# Shaping a nanobody against a GIY-YIG nuclease family protein

The starting design is a 124-residue nanobody that sits across a helix and the following loop of its target, a GIY-YIG nuclease family protein from Oscillospiraceae. All structures and effects on binding described here are computed, not measured.

Target sequence: MDVKTRKKEILKEYKERAITGGAYVITNKVTGKMLLMCETDLKGSQNRFNFMSMTGSCFNSKLQKDWNEFGARSFTFTILEELEMKETQNIVEFKEDLKILEELWREKLGEDKLY

Starting nanobody: QVQLVESGGGLVQAGGSLRLSCAASGFTLSDYSVAWFRRAPGKEREFVAAIFPTGGETFYTDSVKGRFTISRDHAKNTVSLQMNSLRPEDTAVYYCAAMKPPSGNNSPGGSVYWGQGTRVTVSA

A model of the two together, with the target as the first chain:
């Protein structure tokens, strides 16, 4: 398979890939505190964290105080669980599933460890 | 050659408006996360506003919410910052920065490209 054909296949796969949502945490490595988030597009979530980390900026008000005190390098991004939107769901129904997922993870992680 | 260039800075009276532009050459900004930062004399660089490629989601620092608007122009390959109701404390050199999101598993994020800055002075 030549390079041009392979590039066309990669572009097609990128355009057709499903949006994967789910649960993730941003962890303060110094304190062990975690920000739990459930969002519809984990690739978007990762991108925002990477931008914050590389530029030293914080877009999240719950993290802002500790981000300023401990620095961007004290924080990590970890996916906890992926959830794909089913063909039979609309975005509203998918967001409802994500709320349930967040409640389950909040109980599992413990409220005292969360931002 | 890859380049980001800011423009649109200048001197303006308090309450006035300016529109900054961040233009890319050598690459397409539409796939990039883009943010504006500013540095006032004697101060550290601070975040102002960001726009992300997926969904066009935007973020603002609290002191500029409701006054500043970040937007993309895909045809011109630019990102703009519309600054309204300017105050003397908005005086700074404004920089744009762009980063391409990582692609594929275990791919590191791309480098951050920075412009050289455009000066904004807001007089009382």
């Amino acid at each position: 398979m030549d390079v041009k054909t392979r590039k066309k296949e990669i572009l097609k796969e990128y355009k057709e890939r499903a949006i994967t949502g789910g649960a993730y945490v941003i962890t303060n490595k110094v304190t062990g505190k975690m920000l739990l988030m459930c969002e519809t597009d984990l690739k978007g979530s990762q991108n925002r964290f990477n931008f914050m980390s590389m530029t030293g900026s914080c877009f999240n008000s719950k993290l802002q105080k500790d981000w300023n005190e401990f620095g961007a390098r004290s924080f990590t991004f970890t996916i906890l669980e992926e959830l794909e939107m089913k063909e039979t769901q609309n975005i509203v129904e998918f967001k409802e599933d994500l709320k349930i997922l967040e409640e389950l993870w909040r109980e599992k992680l413990g409220e005292d460890k969360l931002y | 050659q890859v380049q980001l260039v800011e423009s649109g800075g200048g001197l303006v009276q308090a309450g006035g408006s300016l529109r900054l532009s961040c233009a890319a050459s050598g690459f397409t900004l539409s796939d990039y996360s883009v943010a504006w930062f500013r540095r006032a004399p004697g101060k550290e660089r601070e975040f102002v506003a960001a726009i992300f490629p997926t969904g066009g989601e935007t973020f603002y620092t609290d002191s500029v919410k409701g006054r500043f608007t970040i937007s993309r122009d895909h045809a011109k390959n630019t990102v703009s910052l519309q600054m309204n109701s300017l105050r003397p404390e908005d005086t700074a050199v404004y920089y744009c920065a762009a980063m391409k999101p990582p692609s594929g598993n275990n791919s590191p994020g791309g480098s951050v490209y920075w412009g050289q800055g455009t000066r904004v002075t807001v007089s009382a």

Residues are numbered sequentially along each chain, without an antibody numbering scheme. The target's Phe51 lies at the centre, surrounded by the binder's Ser33, Ala35, Phe52 and Met99. Framework residues Phe37 and Phe47 cover the target's Thr55, Ser57 and Phe59. The second binding loop, CDR2, holds target Arg48, while CDR3 runs past target Asn47, Asn50 and Met54. Both chains have a Phe59, and every change is made in the binder.

## Candidate 1: Phe59Tyr, Ser111Ile

The binder's Phe59 rests against target Arg48 and Phe59, while Ser111 grazes target Met54. Our model suggests that this pair of changes hinders recognition of the target. The candidate cannot be placed reliably, so contacts offer no explanation.

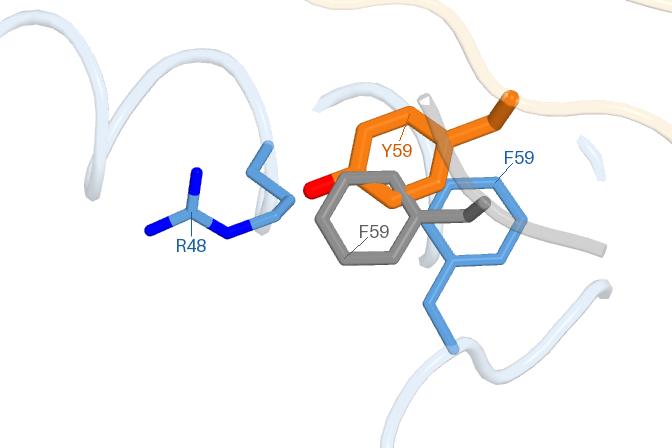
Phe59Tyr beside target Arg48 and Phe59, with the old side chain gray, the new one orange and target residues blue. Dashes in these pictures mark polar contacts in a single prediction; the discussion ignores those that don't recur across predictions.

## Candidate 2: Pro102Thr

Pro102, in CDR3, just reaches target Asn50. With threonine there, the binder is predicted to bind about as strongly as before. Thr102 only brushes target Asn47 and Asn50, probably too lightly to matter, and is not kept.

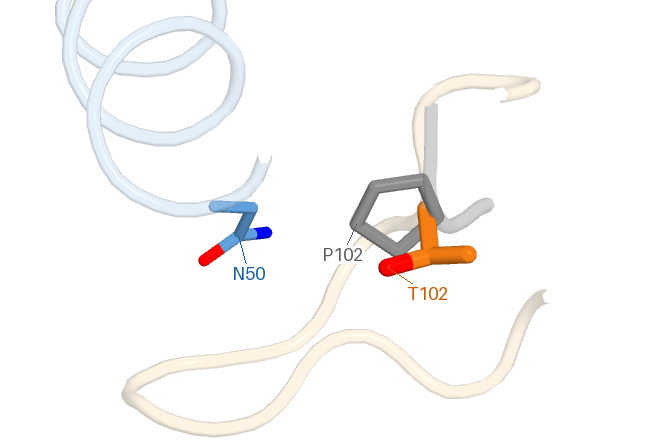
Pro102Thr near target Asn50.

## Candidate 3: Ser33His, Ala35Val, Pro101Phe

Ser33 hydrogen-bonds to target Asn47, which Pro101 also touches, and both Ser33 and Ala35 lie against target Phe51. The prediction is a regression from the starting design. No dependable pose emerges, though three larger side chains may crowd the helix.

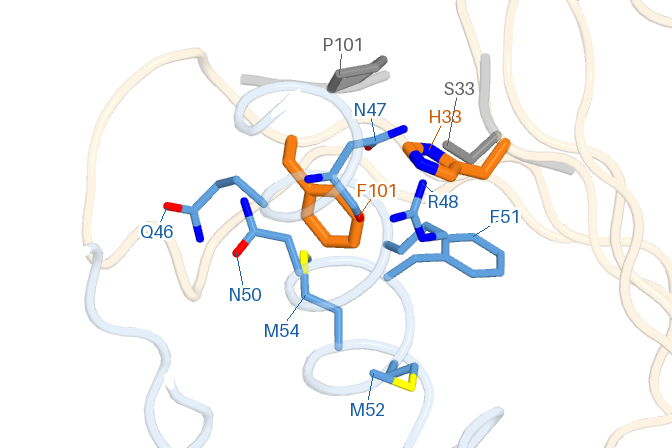
Pro101Phe and Ser33His overlaid on the earlier pose, near target Asn47, Asn50 and Phe51.

## Candidate 4: Glu57Tyr, Val112Tyr

Glu57 in CDR2 forms a salt bridge with target Arg48, and Val112 in CDR3 contacts target Met54. Predicted affinity after these changes is reduced. The new arrangement is uncertain. Tyrosine cannot supply glutamate's negative charge, but extra bulk at 112 could also be responsible.

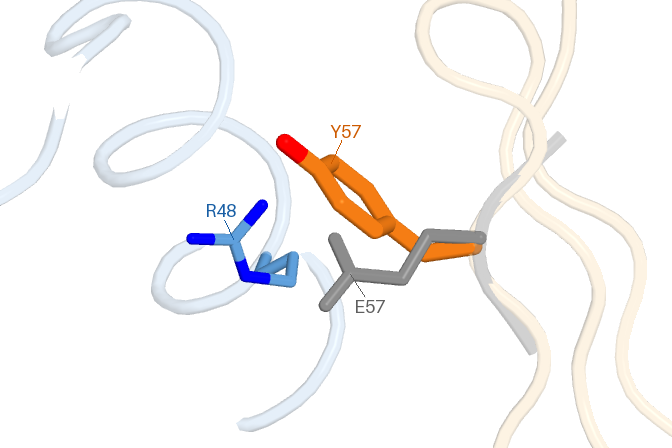
Glu57Tyr overlaid on the earlier pose, beside target Arg48.

## Candidate 5: Ala35Asp, Pro53Asp

Ala35 touches target Phe51, while Pro53 in CDR2 has no lasting target contact. Following these changes, modelled binding is reduced. The pose is unresolved, but burying a charge beside an aromatic ring is a plausible cost.

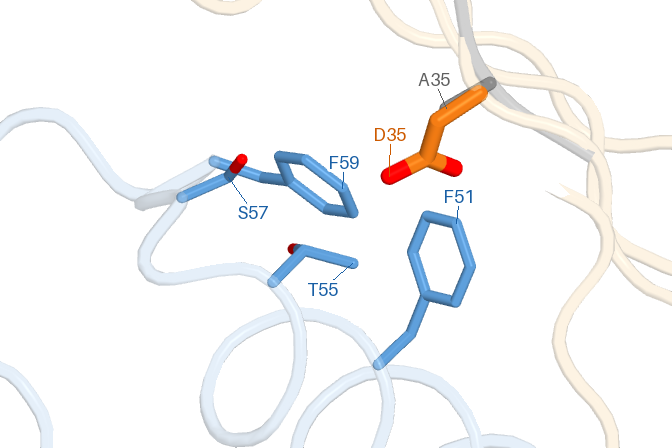
Ala35Asp overlaid on the earlier pose, among target Phe51, Thr55, Ser57 and Phe59.

## Candidate 6: Gly109Pro

Gly109 sits in CDR3 without consistently touching the target. Our model suggests that proline here enhances recognition. Pro109 settles against target Met54, adding a nonpolar contact, and its ring may also stiffen the loop. This becomes the best design so far.

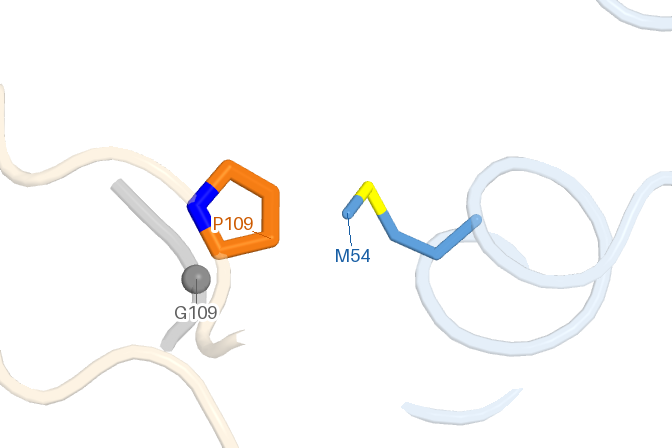
Gly109Pro beside target Met54.

## Candidate 7: Phe52Ile, Phe59Leu, Pro101Leu

Phe52 contacts the target's Arg48, Phe51 and Phe59. The binder's Phe59 also meets that arginine, and Pro101 meets target Asn47. After these changes, the binder is expected to bind much more weakly. It has no reliable placement. Branched side chains may be poor substitutes for flat rings here, though the lost proline could contribute.

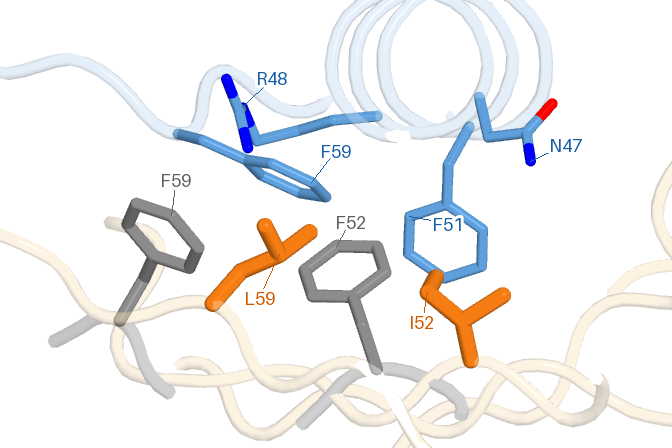
Phe52Ile and Phe59Leu with target Asn47, Arg48, Phe51 and Phe59.

## Candidate 8: Val34Leu, Ala98Met, Val112Asn

Val34 skims target Phe51, Ala98 has no regular target partner, and Val112 lies on target Met54 and Thr55. The computed result is a large regression from the best design so far. With no trustworthy pose, the cause is open: Asn112 may suit the methionine poorly, or the larger residues may disturb the nanobody's own packing.

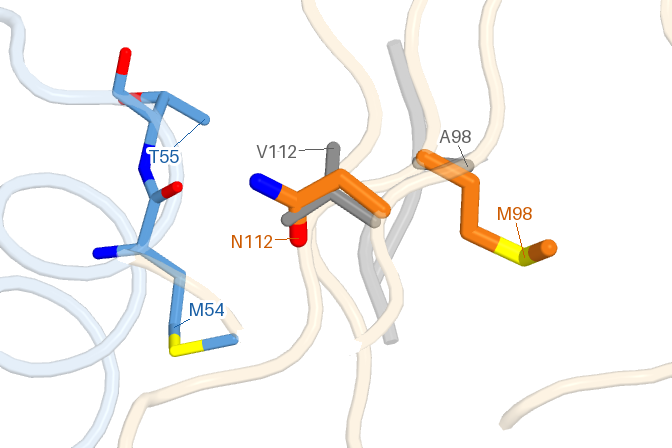
Val112Asn and Ala98Met overlaid on the earlier pose, with target Met54 and Thr55.

## Candidate 9: Ser33Asn, Met99Gln, Pro102Leu

Ser33 contacts target Asn47 and Phe51, Met99 spans target Asn50, Phe51 and Met54, and Pro102 grazes both asparagines. Predicted affinity improves, and all three changes are carried forward.

Asn33 preserves serine's contacts, including the hydrogen bond. Gln99 stays on target Phe51 and hydrogen-bonds to target Asn50. Leu102 lies against target Gln46 and Asn47, with a backbone hydrogen bond to the latter, while Pro101 loses its contact. The closer fit at 102 may help, but no change is tested alone.

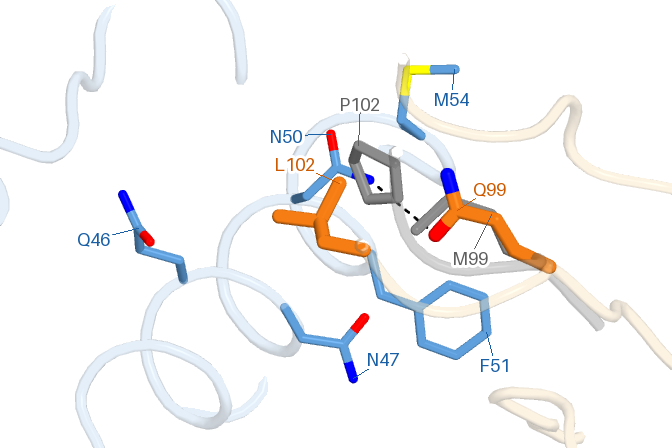
Met99Gln and Pro102Leu along target Gln46, Asn47, Asn50, Phe51 and Met54.

## Candidate 10: Asn33Trp, Pro109Asn, Val112Phe

Asn33 bonds to target Asn47 beside Phe51, Pro109 now meets target Asn50, and Val112 covers target Met54 and Thr55. Following these changes, modelled binding is sharply reduced. No convincing pose is found, so crowding by the rings and a looser CDR3 remain only possibilities.

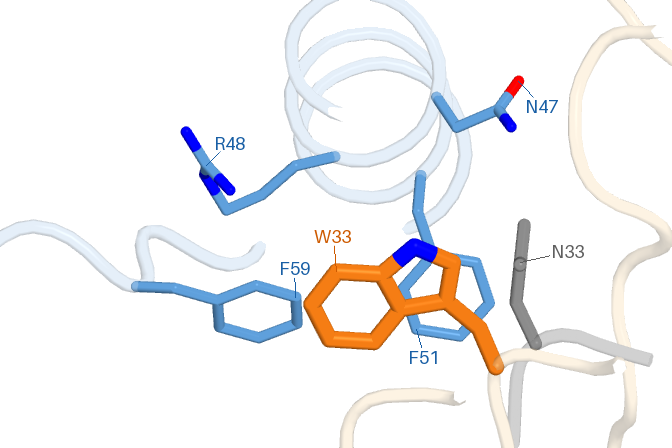
Asn33Trp among target Asn47, Arg48, Phe51 and Phe59.

## Candidate 11: Ser103Arg

Ser103 in CDR3 makes no persistent target contact. Our model suggests that arginine here has little effect on recognition. It finds no partner either, which likely explains the result, and serine stays.

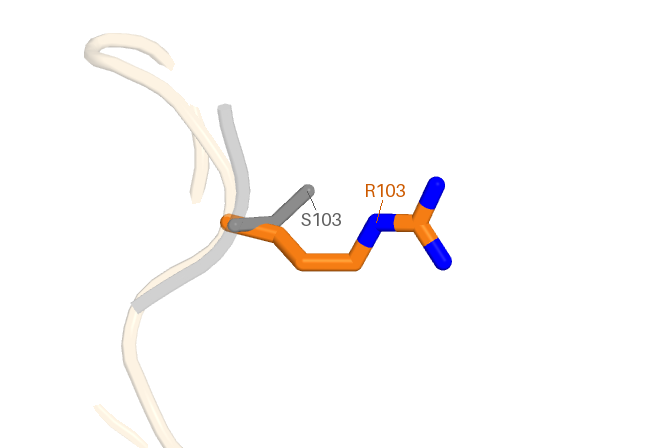
Ser103Arg, with no target residue close enough to draw.

## Candidate 12: Gln99Met, Gly104Ser, Gly110Asp

Gln99 engages target Asn50 and Phe51, while Gly104 and Gly110 brush target Lys43 and Met54, respectively. This candidate is predicted to bind about as strongly as before and is not kept. Met99 trades the hydrogen bond for contact with target Met54, perhaps an even exchange. Ser104 remains peripheral, Asp110 has no stable contact, and Pro109 leaves target Asn50.

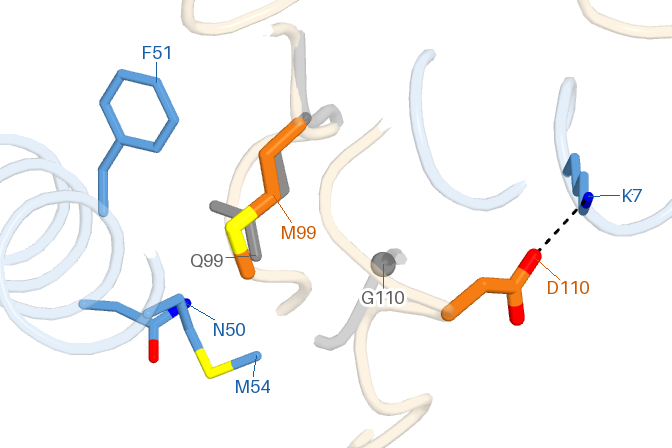
Gln99Met and Gly110Asp near target Asn50, Phe51 and Met54, with the old binder overlaid on the new pose.

## Candidate 13: Gly104Ser, Asn105Leu

Gly104 lightly touches target Lys43, and Asn105 has no settled target contact. The prediction is an improvement on the best design so far, and both changes are kept.

Leu105 nestles against target Leu42, Lys43, Gln46 and Ile79, and neighbouring Asn106 gains hydrogen bonds to that glutamine. Gln99 and Leu102 lose their hold on target Asn50. Since Ser104 makes only glancing contact, leucine reaching a hydrophobic patch is the likelier cause.

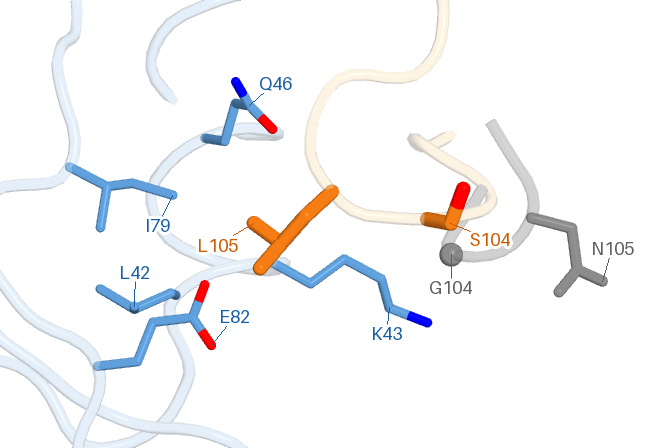
Asn105Leu and Gly104Ser near target Leu42, Lys43, Gln46 and Ile79, with the old binder overlaid on the new pose.

## Candidate 14: Leu102Pro, Leu105Asn

Leu102 lies on target Gln46 and Asn47, and Leu105 covers the patch around target Leu42 and Ile79. With the original residues restored, predicted affinity is greatly reduced. Both positions retain only faint contact, and Asn106 loses its hydrogen bonds, although Pro101 returns to target Asn47. Together, the leucines appear to anchor CDR3.

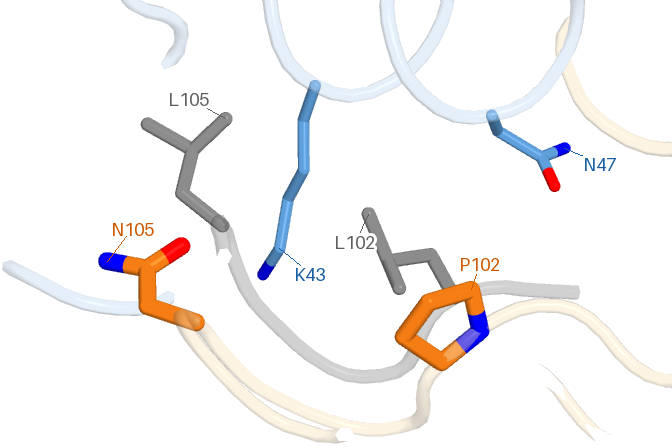
Leu105Asn and Leu102Pro near target Lys43 and Asn47, with the old binder overlaid on the new pose.

## Candidate 15: Asn33Val, Phe52Trp

Asn33 hydrogen-bonds to target Asn47, and Phe52 sits among target Arg48, Phe51 and Phe59. Following these changes, computed binding falls steeply. Val33 still touches target Phe51 but loses the bond, while Trp52 exchanges that ring for target Asn47. Trp114 also leaves target Thr55. A new backbone bond between Ser103 and target Lys43 apparently cannot make up for the disturbed centre.

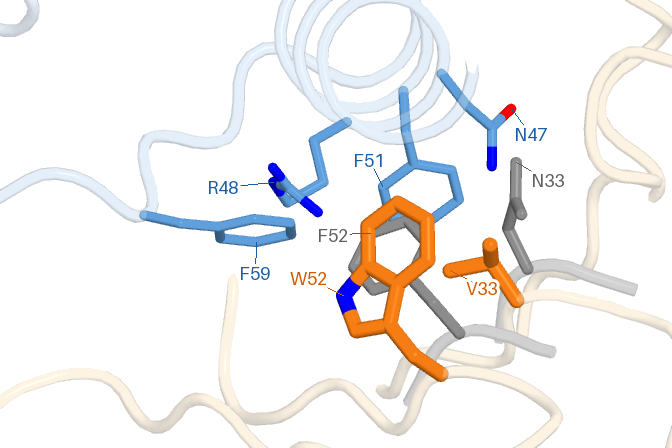
Phe52Trp and Asn33Val with target Asn47, Arg48, Phe51 and Phe59.

## Candidate 16: Val34Ile, Gly110Ile

Val34 and Gly110 make marginal contact with target Phe51 and Met54, respectively. Our model suggests that these isoleucines hinder recognition. The contacts stay much the same and do not explain the decline.

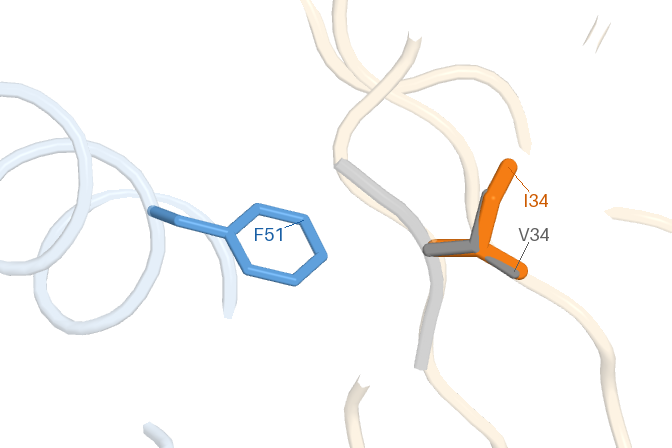
Val34Ile near target Phe51.

## Candidate 17: Val34Pro, Ala98Asp

Both original residues sit at the fringe of target Phe51. After these changes, the binder is expected to bind far more weakly. Pro34 loses contact and Asp98 stays marginal. Asn33 no longer bonds to target Asn47, and Phe52 leaves target Phe51, although Phe37 reaches that ring and Ser103 bonds to target Lys43. The changes may distort the scaffold supporting the interface.

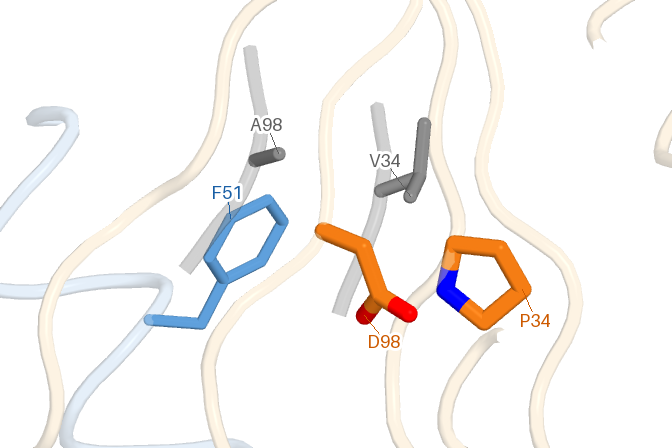
Ala98Asp and Val34Pro near target Phe51.

## Candidate 18: Val34Ile, Leu105Gln, Asn106His

Val34 skims target Phe51, Leu105 occupies the hydrophobic patch, and Asn106 bonds to target Gln46. The prediction is a regression from the best design so far. Gln105 still touches target Leu42 and Ile79 and hydrogen-bonds to target Glu82, which His106 only grazes. Losing the hold on target Gln46 and placing a polar group on the patch may outweigh the new bond.

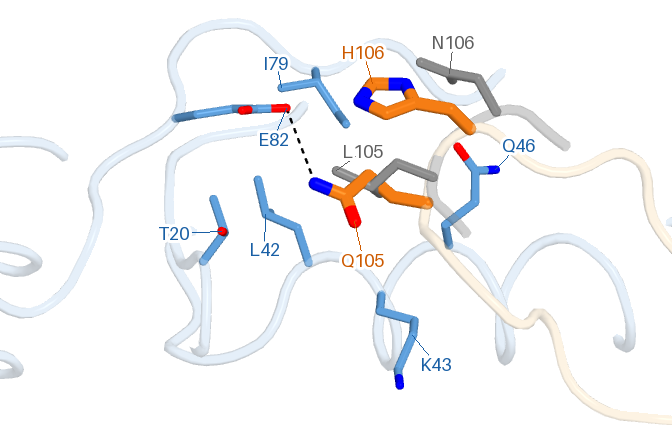
Leu105Gln and Asn106His with target Leu42, Gln46, Ile79 and Glu82.

## Candidate 19: Asn33Arg, Gln99Phe, Leu105Gly

Asn33 bonds to target Asn47 and joins Gln99 against target Phe51, while Leu105 covers the hydrophobic patch. Predicted affinity is greatly reduced. The binder's position is uncertain, but the changes plausibly crowd the centre while removing an anchor.

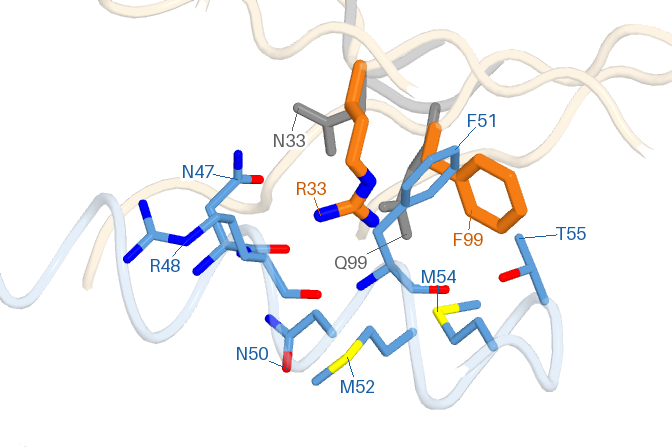
Gln99Phe and Asn33Arg overlaid on the earlier pose, near target Asn47, Asn50, Phe51 and Met54.

## The resulting design

Candidate 13 is the overall best, carrying Ser33Asn, Met99Gln, Pro102Leu, Gly104Ser, Asn105Leu and Gly109Pro. It is predicted to bind far better than the starting design, with moderate confidence in the modelled interface.

Final nanobody: QVQLVESGGGLVQAGGSLRLSCAASGFTLSDYNVAWFRRAPGKEREFVAAIFPTGGETFYTDSVKGRFTISRDHAKNTVSLQMNSLRPEDTAVYYCAAQKPLSSLNSPPGSVYWGQGTRVTVSA

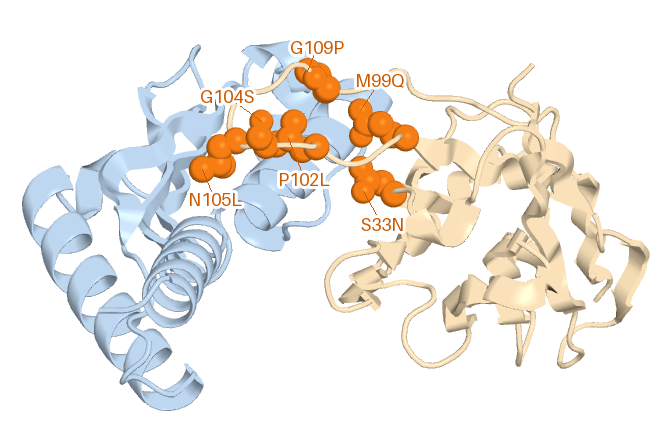
The final complex, with the target pale blue, the binder pale orange and side chains that differ from the start as orange spheres.

## What this target wants from a binder

The predictions favor an aromatic centre, with the binder's Phe37, Phe47, Phe52 and Phe59 covering the target from Arg48 to Phe59. Around it, they favor a compact hydrogen-bonding residue at 33 for target Asn47, a small alanine at 35, and an acidic residue at 57 for target Arg48.

In CDR3, they favor leucine at 102 against target Gln46 and Asn47, and leucine at 105 on target Leu42 and Ile79, with Asn106 hydrogen-bonding alongside. Pro109 and Val112 give target Met54 nonpolar partners. Position 99 appears to accept glutamine or methionine, and 103 tolerates arginine.

The predictions disfavor bulky residues at 33 or 112, replacing Phe52 or the binder's Phe59, adding charge at 35 or 98, altering Val34, and giving up the CDR3 leucines. These warnings come from combined changes, so each is less certain for any single position.